The target is a 2Fe-2S ferredoxin from Alphaproteobacteria.

Target sequence: MFQLIFILPDGTETLLSVHPGTNVMDVAISNDIEGISANCRGNCACSTCHVYVEPEWLERVGVASGMEEDILDFAPDAKPESRLCCQLVMSKPLDGLRLRIPDWQRWN

Starting nanobody, numbered sequentially along the chain: QVQLVESGGGSVQAGGSLRLSCAASGSLLSMNAVGWFRQAPGKEREGVAALYIADGEAYYANSVKGRFTVSLDNAKNTVYLQMNSLKPEDTALYYCAALDFSIGPDGKISLKVYWGQGTQVTVSA

Structure prediction before any mutation:
């Protein structure tokens, strides 16, 4: 089991235990993480799949590139540390990963 | 293939308003998102506003929030950008874009982005 931490816009941290190879979007949906919608699968809007990688994790996770970067260009307040969480898979190097949820209230 | 054609640009004084139009040759309802980008001389292109089709939610850059509104007219297959309280820093070439992507169960992305040719907006002090 690996640990994954979601940091909500209010600073609340949610610590979750996840199996190796688990998709981060699936973890977020299964645990009802505010700001990440089930609609990120398939043809639905993926702006709710948008997370920020905390600085200490960025080298290990890597930055968005290619088609993921093009999708993130449509996301409000995208940053160099932005990723689509559906592109992140939990593995040994990512045990303890910290991801920050964008503040959707400020953008609507 | 979908073609996007912008119109409605022009010159206005600060505090003025403009409405940009983006007419599409194909259905915008099949897109994941439609939106507006802008590029000022010597600057990188930046996102201005986006409308996500499936949930109807609109998103705005902080610099334009409260002043600009994006909307879709399904009958005319046209997306609009209503720009109010314009400032000189809003001066740019404005592009319409449409995003058509899917993400498979394996996480692989299939993506197509359609771009218009742009319409100039100039805001004088």
């Amino acid at each position: 089991m690996f640990q994954l931490i979601f940091i909500l816009p209010d600073g609340t941290e949610t610590l979750l235990s996840v199996h190796p190879g688990t998709n981060v979007m699936d973890v977020a949906i299964s645990n009802d993480i505010e700001g990440i919608s089930a609609n990120c699968r398939g043809n639905c809007a993926c702006s709710t799949c948008h997370v920020y990688v905390e600085p200490e994790w960025l080298e290990r996770v890597g930055v968005a590139s290619g088609m993921e970067e093009d999708i993130l260009d449509f996301a409000p307040d995208a940053k160099p540390e932005s990723r689509l969480c559906c592109q992140l898979v939990m593995s040994k190097p990512l045990d303890g990963l910290r991801l920050r949820i964008p503040d959707w209230q400020r953008w609507n | 293939q979908v073609q996007l054609v912008e119109s409605g640009g022009g010159s206005v004084q600060a505090g003025g308003s403009l409405r940009l139009s983006c007419a599409a040759s194909g259905s915008l309802l099949s897109m994941n998102a439609v939106g507006w980008f802008r590029q000022a001389p010597g600057k990188e292109r930046e996102g201005v506003a986006a409308l996500y089709i499936a949930d109807g939610e609109a998103y705005y850059a902080n610099s334009v929030k409260g002043r600009f509104t994006v909307s879709l007219d399904n009958a005319k297959n046209t997306v609009y950008l209503q720009m109010n309280s314009l400032k000189p820093e809003d001066t740019a070439l404005y592009y319409c874009a449409a995003l058509d992507f899917s993400i498979g169960p394996d996480g692989k992305i299939s993506l197509k982005v359609y771009w218009g040719q742009g319409t100039q907006v100039t805001v004088s002090a």

Every structure and binding outcome here is a computed prediction, and nothing has been measured.

## Design 1: F101Y and I103L

Swapping F101Y and I103L into the nanobody's CDR3 leaves predicted binding about the same. F101 rests against target I71. Tyrosine keeps that contact, reaches target C44 and hydrogen-bonds to its backbone. I103 only grazes target C86 and Q87, while leucine sits more firmly against target N43 and C86. The added contacts bring no net gain, so the starting design remains the incumbent, the best so far.

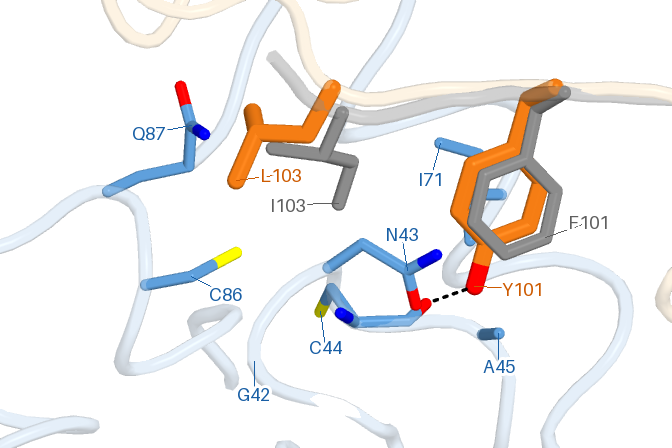
F101Y and I103L near target C44, I71 and C86, with old side chains in gray, new ones in orange and target residues in blue. Throughout, dashed lines are the polar contacts of just the one model drawn; some don't hold up in repeat predictions, and the text doesn't count them.

## Design 2: I103H and I109E

With I103H and I109E in CDR3, the design ranks worse. In the incumbent, I109 nestles among target M67, E68, I71 and Q87, whereas I103 is peripheral. The variant cannot be placed reliably on the target. A plausible cause is putting a negative charge beside hydrophobic side chains and the acidic target E68, though the histidine may contribute. Both swaps are dropped.

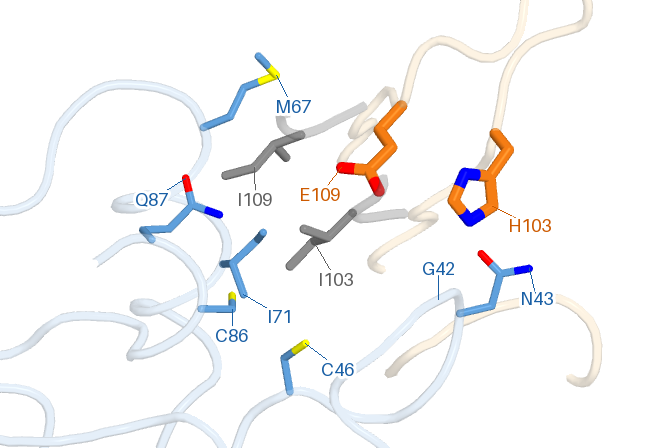
I109E and I103H, laid onto the earlier pose, near target M67, I71, C86 and Q87.

## Design 3: D55S and F101Y

Pairing D55S in CDR2 with F101Y in CDR3 has a neutral predicted effect. D55 has no stable partner, and serine merely brushes target C46. Y101 again hydrogen-bonds to the backbone of target C44 while staying against target I71. Such a bond may only repay the cost of stripping water from the hydroxyl. The incumbent stays.

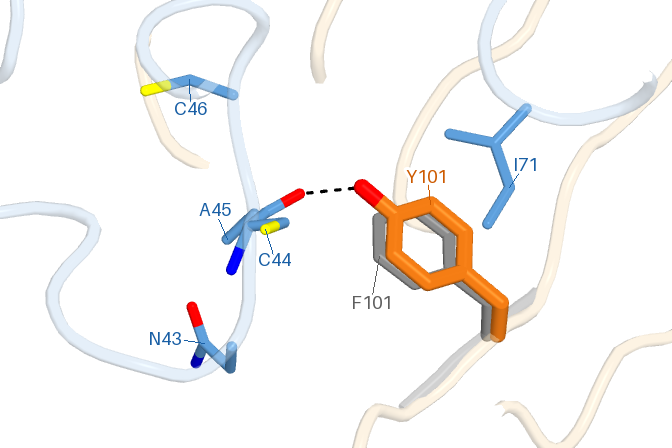
F101Y beside target C44 and I71.

## Design 4: A33G and Y52D

Computed binding goes down with A33G in CDR1 and Y52D in CDR2. Before the swaps, A33 lightly touches target F74, and Y52 lies on target S47 and hydrogen-bonds to the F74 backbone. Afterwards, the binding mode is uncertain. Aspartate has neither tyrosine's reach nor its broad ring, and glycine removes a methyl group next to target F74, so either loss could matter. Neither swap is kept.

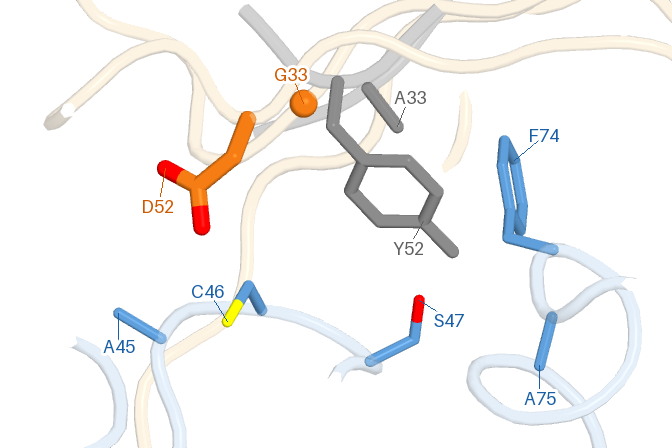
Y52D and A33G near target S47 and F74.

## Design 5: Y59W and G107L

Y59W in CDR2 and G107L in CDR3 together rank level with the incumbent. Y59 leans on target P76 and W104, and tryptophan trades P76 for target W107. The backbone hydrogen bond from G107 to target Q87 gives way to glancing leucine contacts with target N23, C86, Q87 and V89. Nanobody Y52 also gains a hydrogen bond to target S47. Gains and losses appear to cancel, and the incumbent is unchanged.

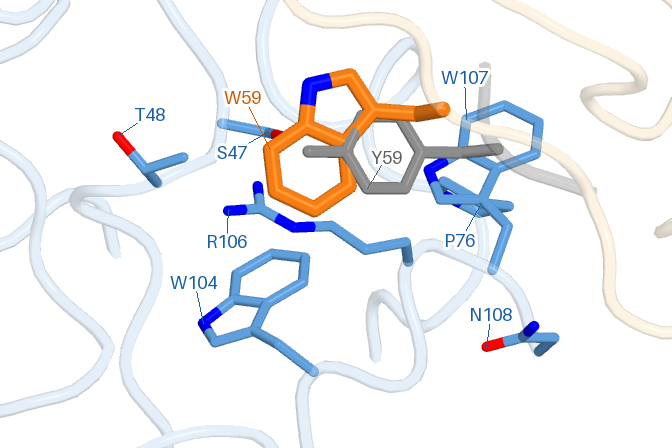
Y59W among target P76, W104 and W107.

## Design 6: I103V and L111A

The CDR3 swaps I103V and L111A are predicted to boost binding. Valine skims target C86 and Q87 just as isoleucine does. L111 lies against target M67 and D70, while alanine contacts target M67 and I71. Elsewhere, nanobody V113 picks up target D70 and nanobody Y59 reaches target W107. Smaller side chains may let the loop settle more snugly on the target helix, but neither swap can be credited alone. This design becomes the incumbent.

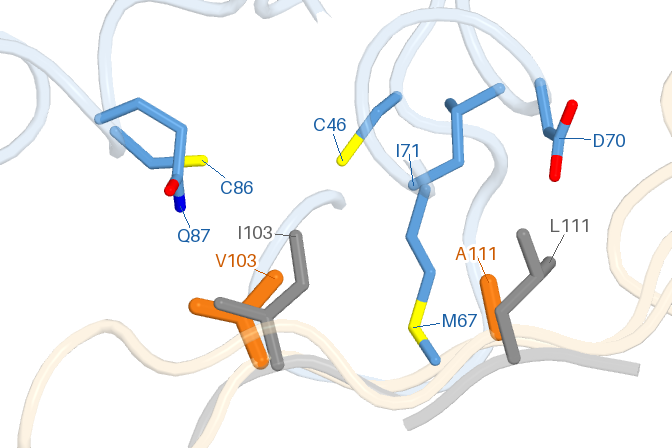
L111A and I103V near target M67, D70, I71, C86 and Q87.

## Design 7: F101Y and V113T

Adding F101Y and V113T to CDR3 makes little difference to computed binding. Y101 forms its familiar hydrogen bond to the target C44 backbone and retains target I71. V113 touches target D70 and F74, and the similarly shaped but more polar threonine keeps only F74. With F101Y now part of three neutral pairs, its hydroxyl seems to offer little. Design 6 remains the incumbent.

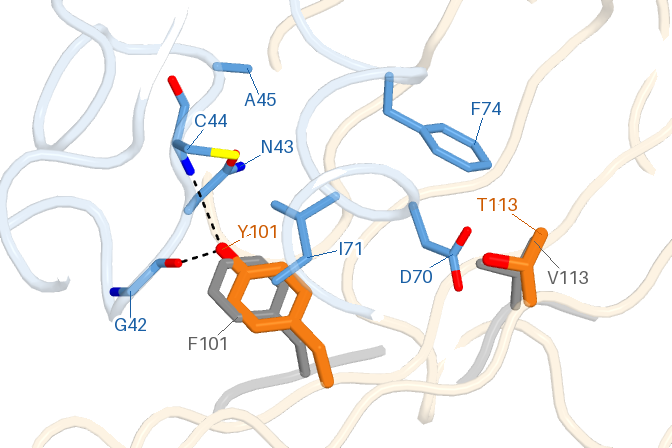
F101Y and V113T near target C44, D70, I71 and F74.

## Design 8: A97S and I109P

The predicted effect of A97S and I109P, both in CDR3, is strongly negative. In the incumbent, A97 presses against target F74 and I109 fills the space by target M67, E68, I71 and Q87. No dependable complex emerges for the variant. Serine brings a hydroxyl to a nonpolar contact, while proline shortens the side chain's reach and restricts the backbone. Either could be responsible, and both are discarded.

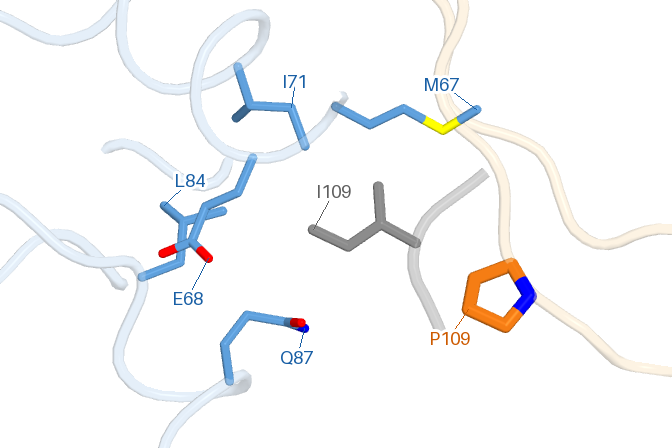
I109P, laid onto the earlier pose, near target M67, E68, I71 and Q87.

## Design 9: G35I and A58S

A design with G35I in CDR1 and A58S in CDR2 ranks far worse. Nanobody G35 sits at the edge of target F74, while A58 has no lasting contact. The variant's position on the target is unresolved. Glycine may be valuable for the room it leaves, which a branched isoleucine would take from the target's ring. The incumbent stands.

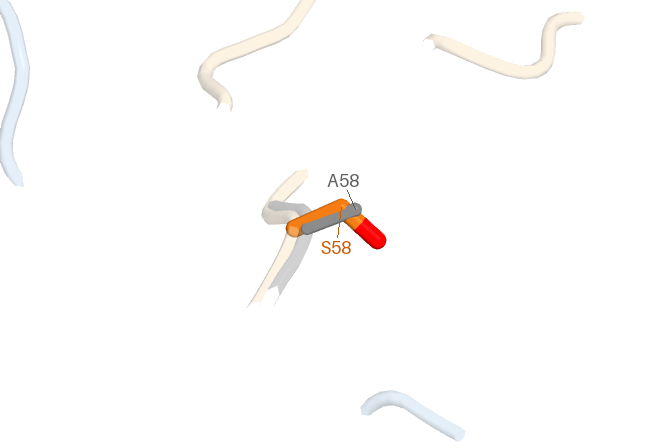
A58S, laid onto the earlier pose, with no target residue close enough to draw.

## Design 10: V103I and I109Y

Computed binding falls sharply when CDR3 takes V103I and I109Y. Tyrosine keeps none of I109's contacts with target M67, E68, I71 and Q87. Residue 103 drifts from target C86 and Q87 to graze target R41, and nanobody G107 loses its backbone hydrogen bond to target Q87. A new contact between nanobody N32 and target A45 does not compensate. Since the starting design accommodates I103, the bulky, rigid ring at 109 is the likelier culprit. Neither swap is carried forward.

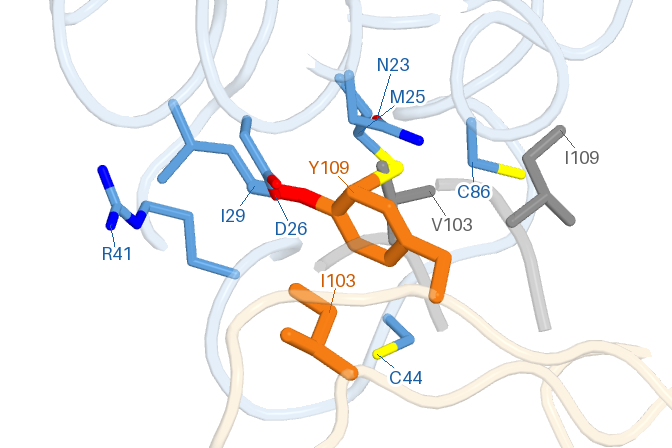
I109Y and V103I, with the old binder laid onto the new pose, near target N23, R41 and C86.

## Design 11: M31F and V113T

M31F in CDR1 with V113T in CDR3 leaves the ranking essentially unchanged. Neither methionine nor phenylalanine at 31 engages the target consistently. T113 again holds target F74 and lets go of target D70, which suggests that the D70 contact is dispensable. The incumbent is retained.

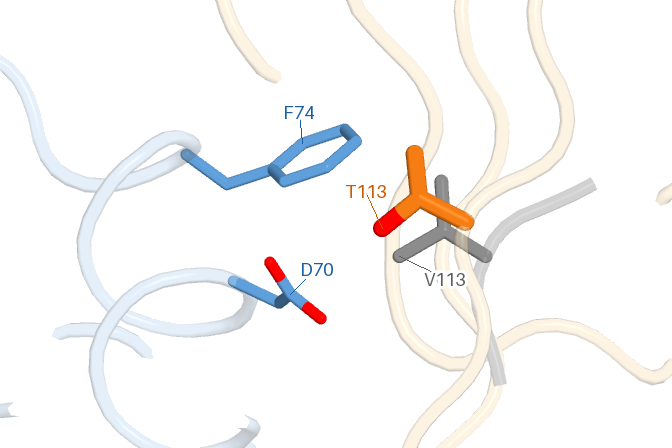
V113T beside target D70 and F74.

## Design 12: G35Y and S110Y

Introducing G35Y in CDR1 and S110Y in CDR3 is predicted to diminish binding greatly. The original small residues make only light contact, nanobody G35 with target F74 and S110 with target M67. The double tyrosine variant finds no convincing placement. As with G35I, crowding around target F74 is a reasonable explanation, although the swap at 110 could also do harm. Both are rejected.

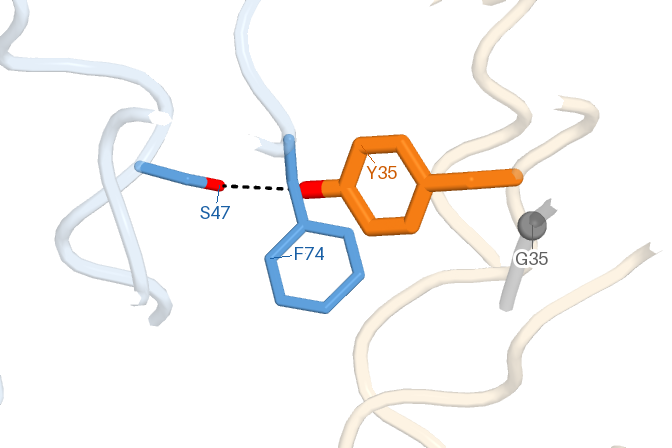
G35Y near target S47 and F74.

## Design 13: V103I and S110P

With V103I and S110P in CDR3, the predicted effect is heavily negative. The incumbent's V103 brushes target C86 and Q87, and its S110 brushes target M67. These faint contacts do not explain why the variant lacks a trustworthy pose. Proline may distort the loop, or serine may support its shape in a way that neither proline nor tyrosine can. The incumbent stays.

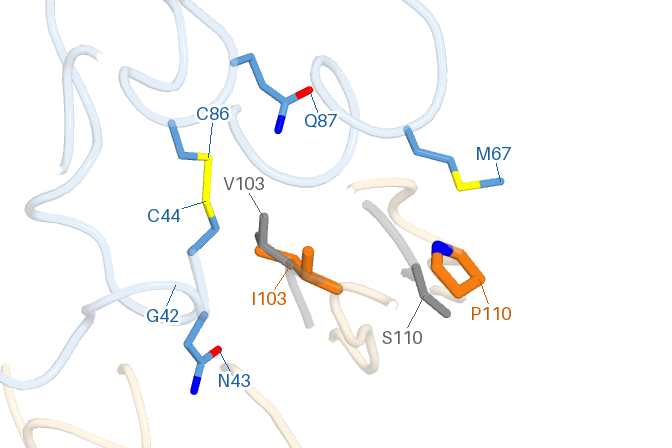
V103I and S110P near target M67, C86 and Q87.

## Design 14: N32W and Y59V

N32W in CDR1 and Y59V in CDR2 rank far below the incumbent. N32 just reaches target N43 and A45, while Y59 spans target P76, W104 and W107. How the variant would dock is unclear. Valine is probably too short to cover what tyrosine or tryptophan covers at 59, and the large ring at 32 may crowd the target loop. Neither swap survives.

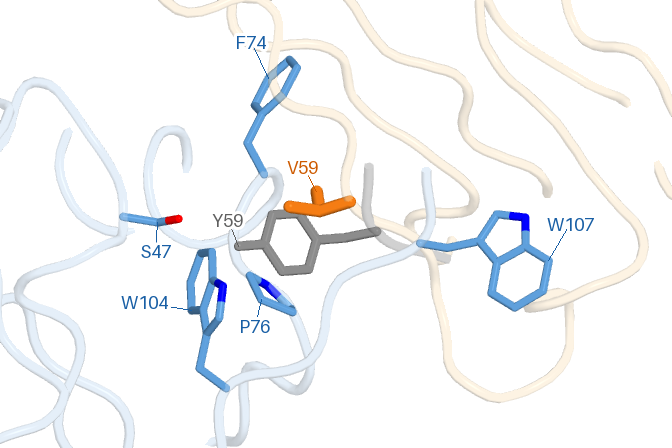
Y59V near target P76, W104 and W107.

## Design 15: A54I and L99M

The combination of A54I in CDR2 and L99M in CDR3 lowers computed binding. Isoleucine reaches target A45, where alanine has no regular partner, and methionine preserves L99's contacts with target I71 and F74. However, nanobody Y52 loses target A45 and nanobody Y59 loses target W107. The new contact may come at the expense of how the rest of CDR2 sits. Design 6 is still the incumbent.

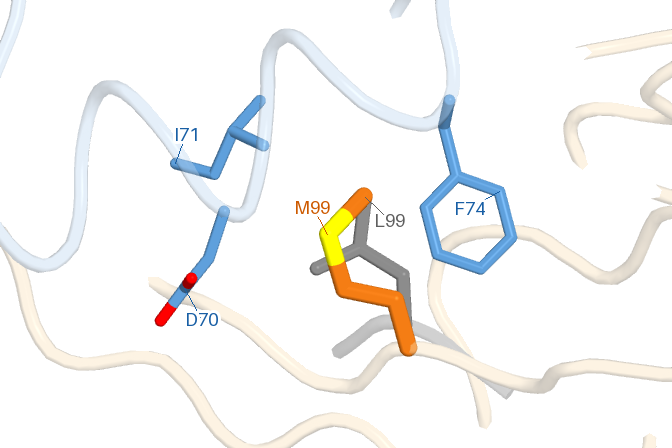
L99M beside target D70, I71 and F74.

## Design 16: N32F and A50L

Swapping in N32F in CDR1 and A50L in CDR2 is predicted to weaken binding severely. N32 borders target N43 and A45, and A50 borders target F74. With both enlarged, no well-defined complex is predicted. The result echoes the designs containing N32W and the larger residues at 35, suggesting that a light contact need not mean spare room. Both swaps are left behind.

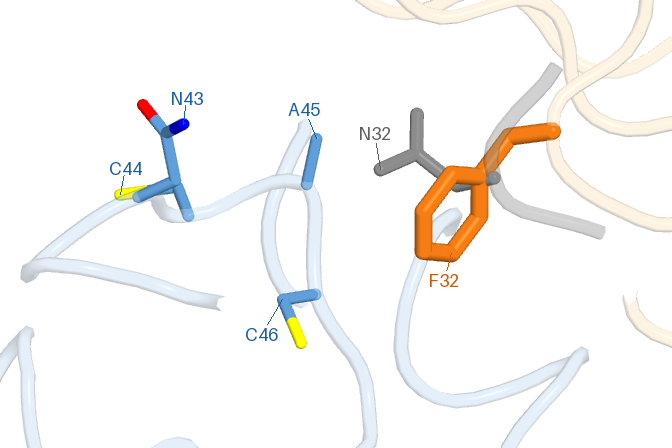
N32F near target N43 and A45.

## Design 17: E57Q and Y59R

Computed binding goes up with the CDR2 swaps E57Q and Y59R. E57 has no settled contact, but glutamine hydrogen-bonds to the backbone of target G35 and lies against target W104. Y59 covers target P76, W104 and W107, whereas arginine hydrogen-bonds to target H50 and extends along target P76, D77 and P102.

The pose shifts. Nanobody A50, Y60 and V103 gain contacts with target F74, Q105 and C44, respectively, while nanobody Y52, K65 and V113 lose target A45, W107 and D70. Removing a negative charge and adding a positive one plausibly suits a surface bearing target D77, though the two effects cannot be separated. This is the new incumbent.

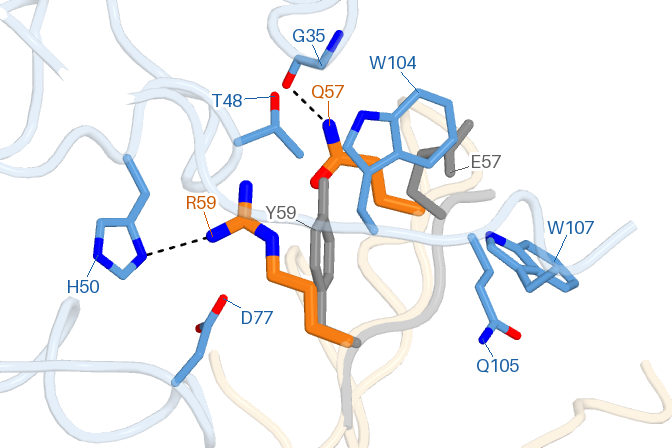
Y59R and E57Q, with the old binder laid onto the new pose, near target G35, H50, D77 and W104.

## Design 18: Y52P and Q57R

The predicted effect of Y52P and Q57R in CDR2 is negative. In the incumbent, Y52 rests on target S47 and A75, and its backbone hydrogen-bonds to target W107. Proline, which has no backbone NH, keeps only a faint touch on target S47. Arginine gives up Q57's contacts with target G35 and W104 and merely grazes target N108.

Nanobody D55 gains target N39, but A33, R59 and Y60 lose, respectively, the contact with target F74, the hydrogen bond to target H50 and the contact with target Q105. CDR2 appears to depend on specific pairings more than on added positive charge. Design 17 remains the incumbent.

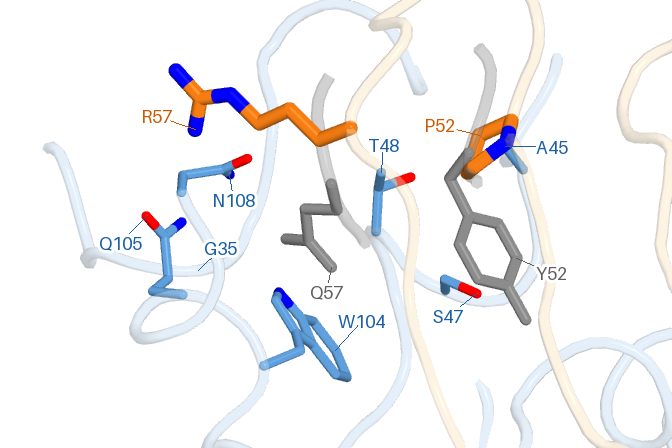
Q57R and Y52P near target G35, S47, W104 and N108.

## Design 19: G56N and I109M

With G56N in CDR2 and I109M in CDR3, the design ranks better. Asparagine preserves glycine's backbone-to-backbone hydrogen bond with target W107. Methionine keeps target M67 but exchanges target E68, I71 and Q87 for N43 and A45. Nanobody I53 now meets target W107 and nanobody D55 hydrogen-bonds to target S37, while nanobody L99 and A111 lose target I71 and V103 loses target C44.

A flexible, nonpolar chain may adapt to this site in a way that glutamate, proline and tyrosine cannot, although G56N could equally account for the gain. Both swaps are kept.

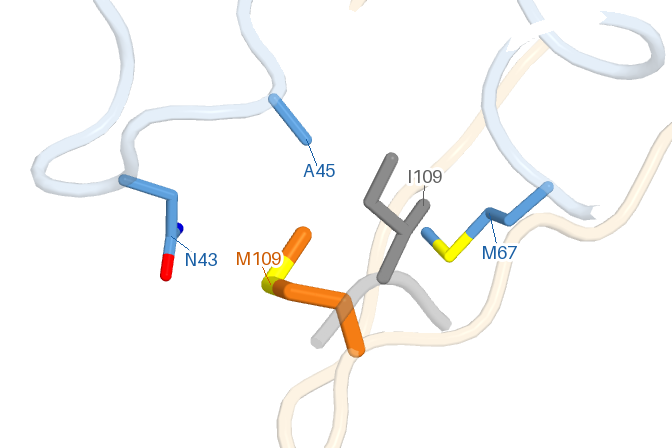
I109M, with the old binder laid onto the new pose, beside target N43, A45 and M67.

## The overall best design

Design 19 is the best overall, carrying G56N, E57Q, Y59R, I103V, I109M and L111A. It ranks far better than the start, and its interface is predicted with confidence.

Final sequence: QVQLVESGGGSVQAGGSLRLSCAASGSLLSMNAVGWFRQAPGKEREGVAALYIADNQARYANSVKGRFTVSLDNAKNTVYLQMNSLKPEDTALYYCAALDFSVGPDGKMSAKVYWGQGTQVTVSA

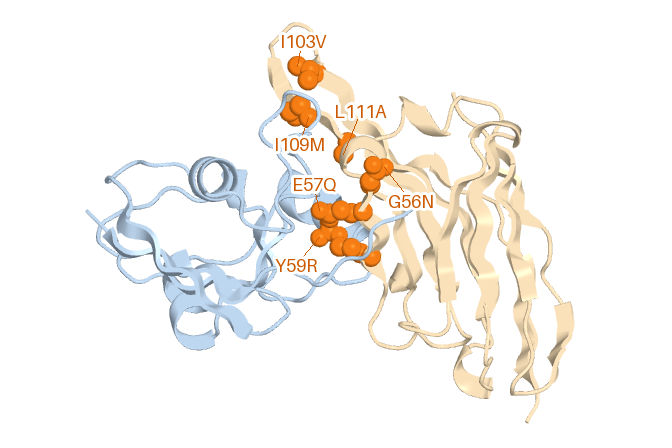
The final complex, with the target in pale blue, the nanobody in pale orange and the side chains that differ from the start as orange spheres.

## What the predictions favor

The predictions favor a close-fitting, nonpolar cradle for target F74, formed by nanobody A33, F37, A50, A97, L99 and V113. Small residues are preferred at nanobody positions 35 and 50, probably to leave room for the ring. Threonine is tolerated at 113.

In CDR3, they favor an aromatic residue at 101 against target A45 and I71, and isoleucine or methionine at 109 against target M67. Valine at 103 and alanine at 111 are favored as a pair.

In CDR2, they favor Y52 against target S47 and T48, and polar side chains with specific partners: D55 with target S37 and T48, Q57 with the target G35 backbone, and R59 with target H50 and, through a salt bridge, D77. The backbone of nanobody residues 52, 56 and 58 hydrogen-bonds to the target's tail at Q105 and W107. Nanobody L51, I53 and L72 surround target W107, and framework K65 forms a salt bridge with target D103.

The designs that rank lower suggest avoiding bulk at nanobody positions 32, 35 and 50, aspartate or proline at 52, valine at 59, glutamate, proline or tyrosine at 109, and proline or tyrosine at 110. Because every swap is tested with a partner, these are inferences about single positions.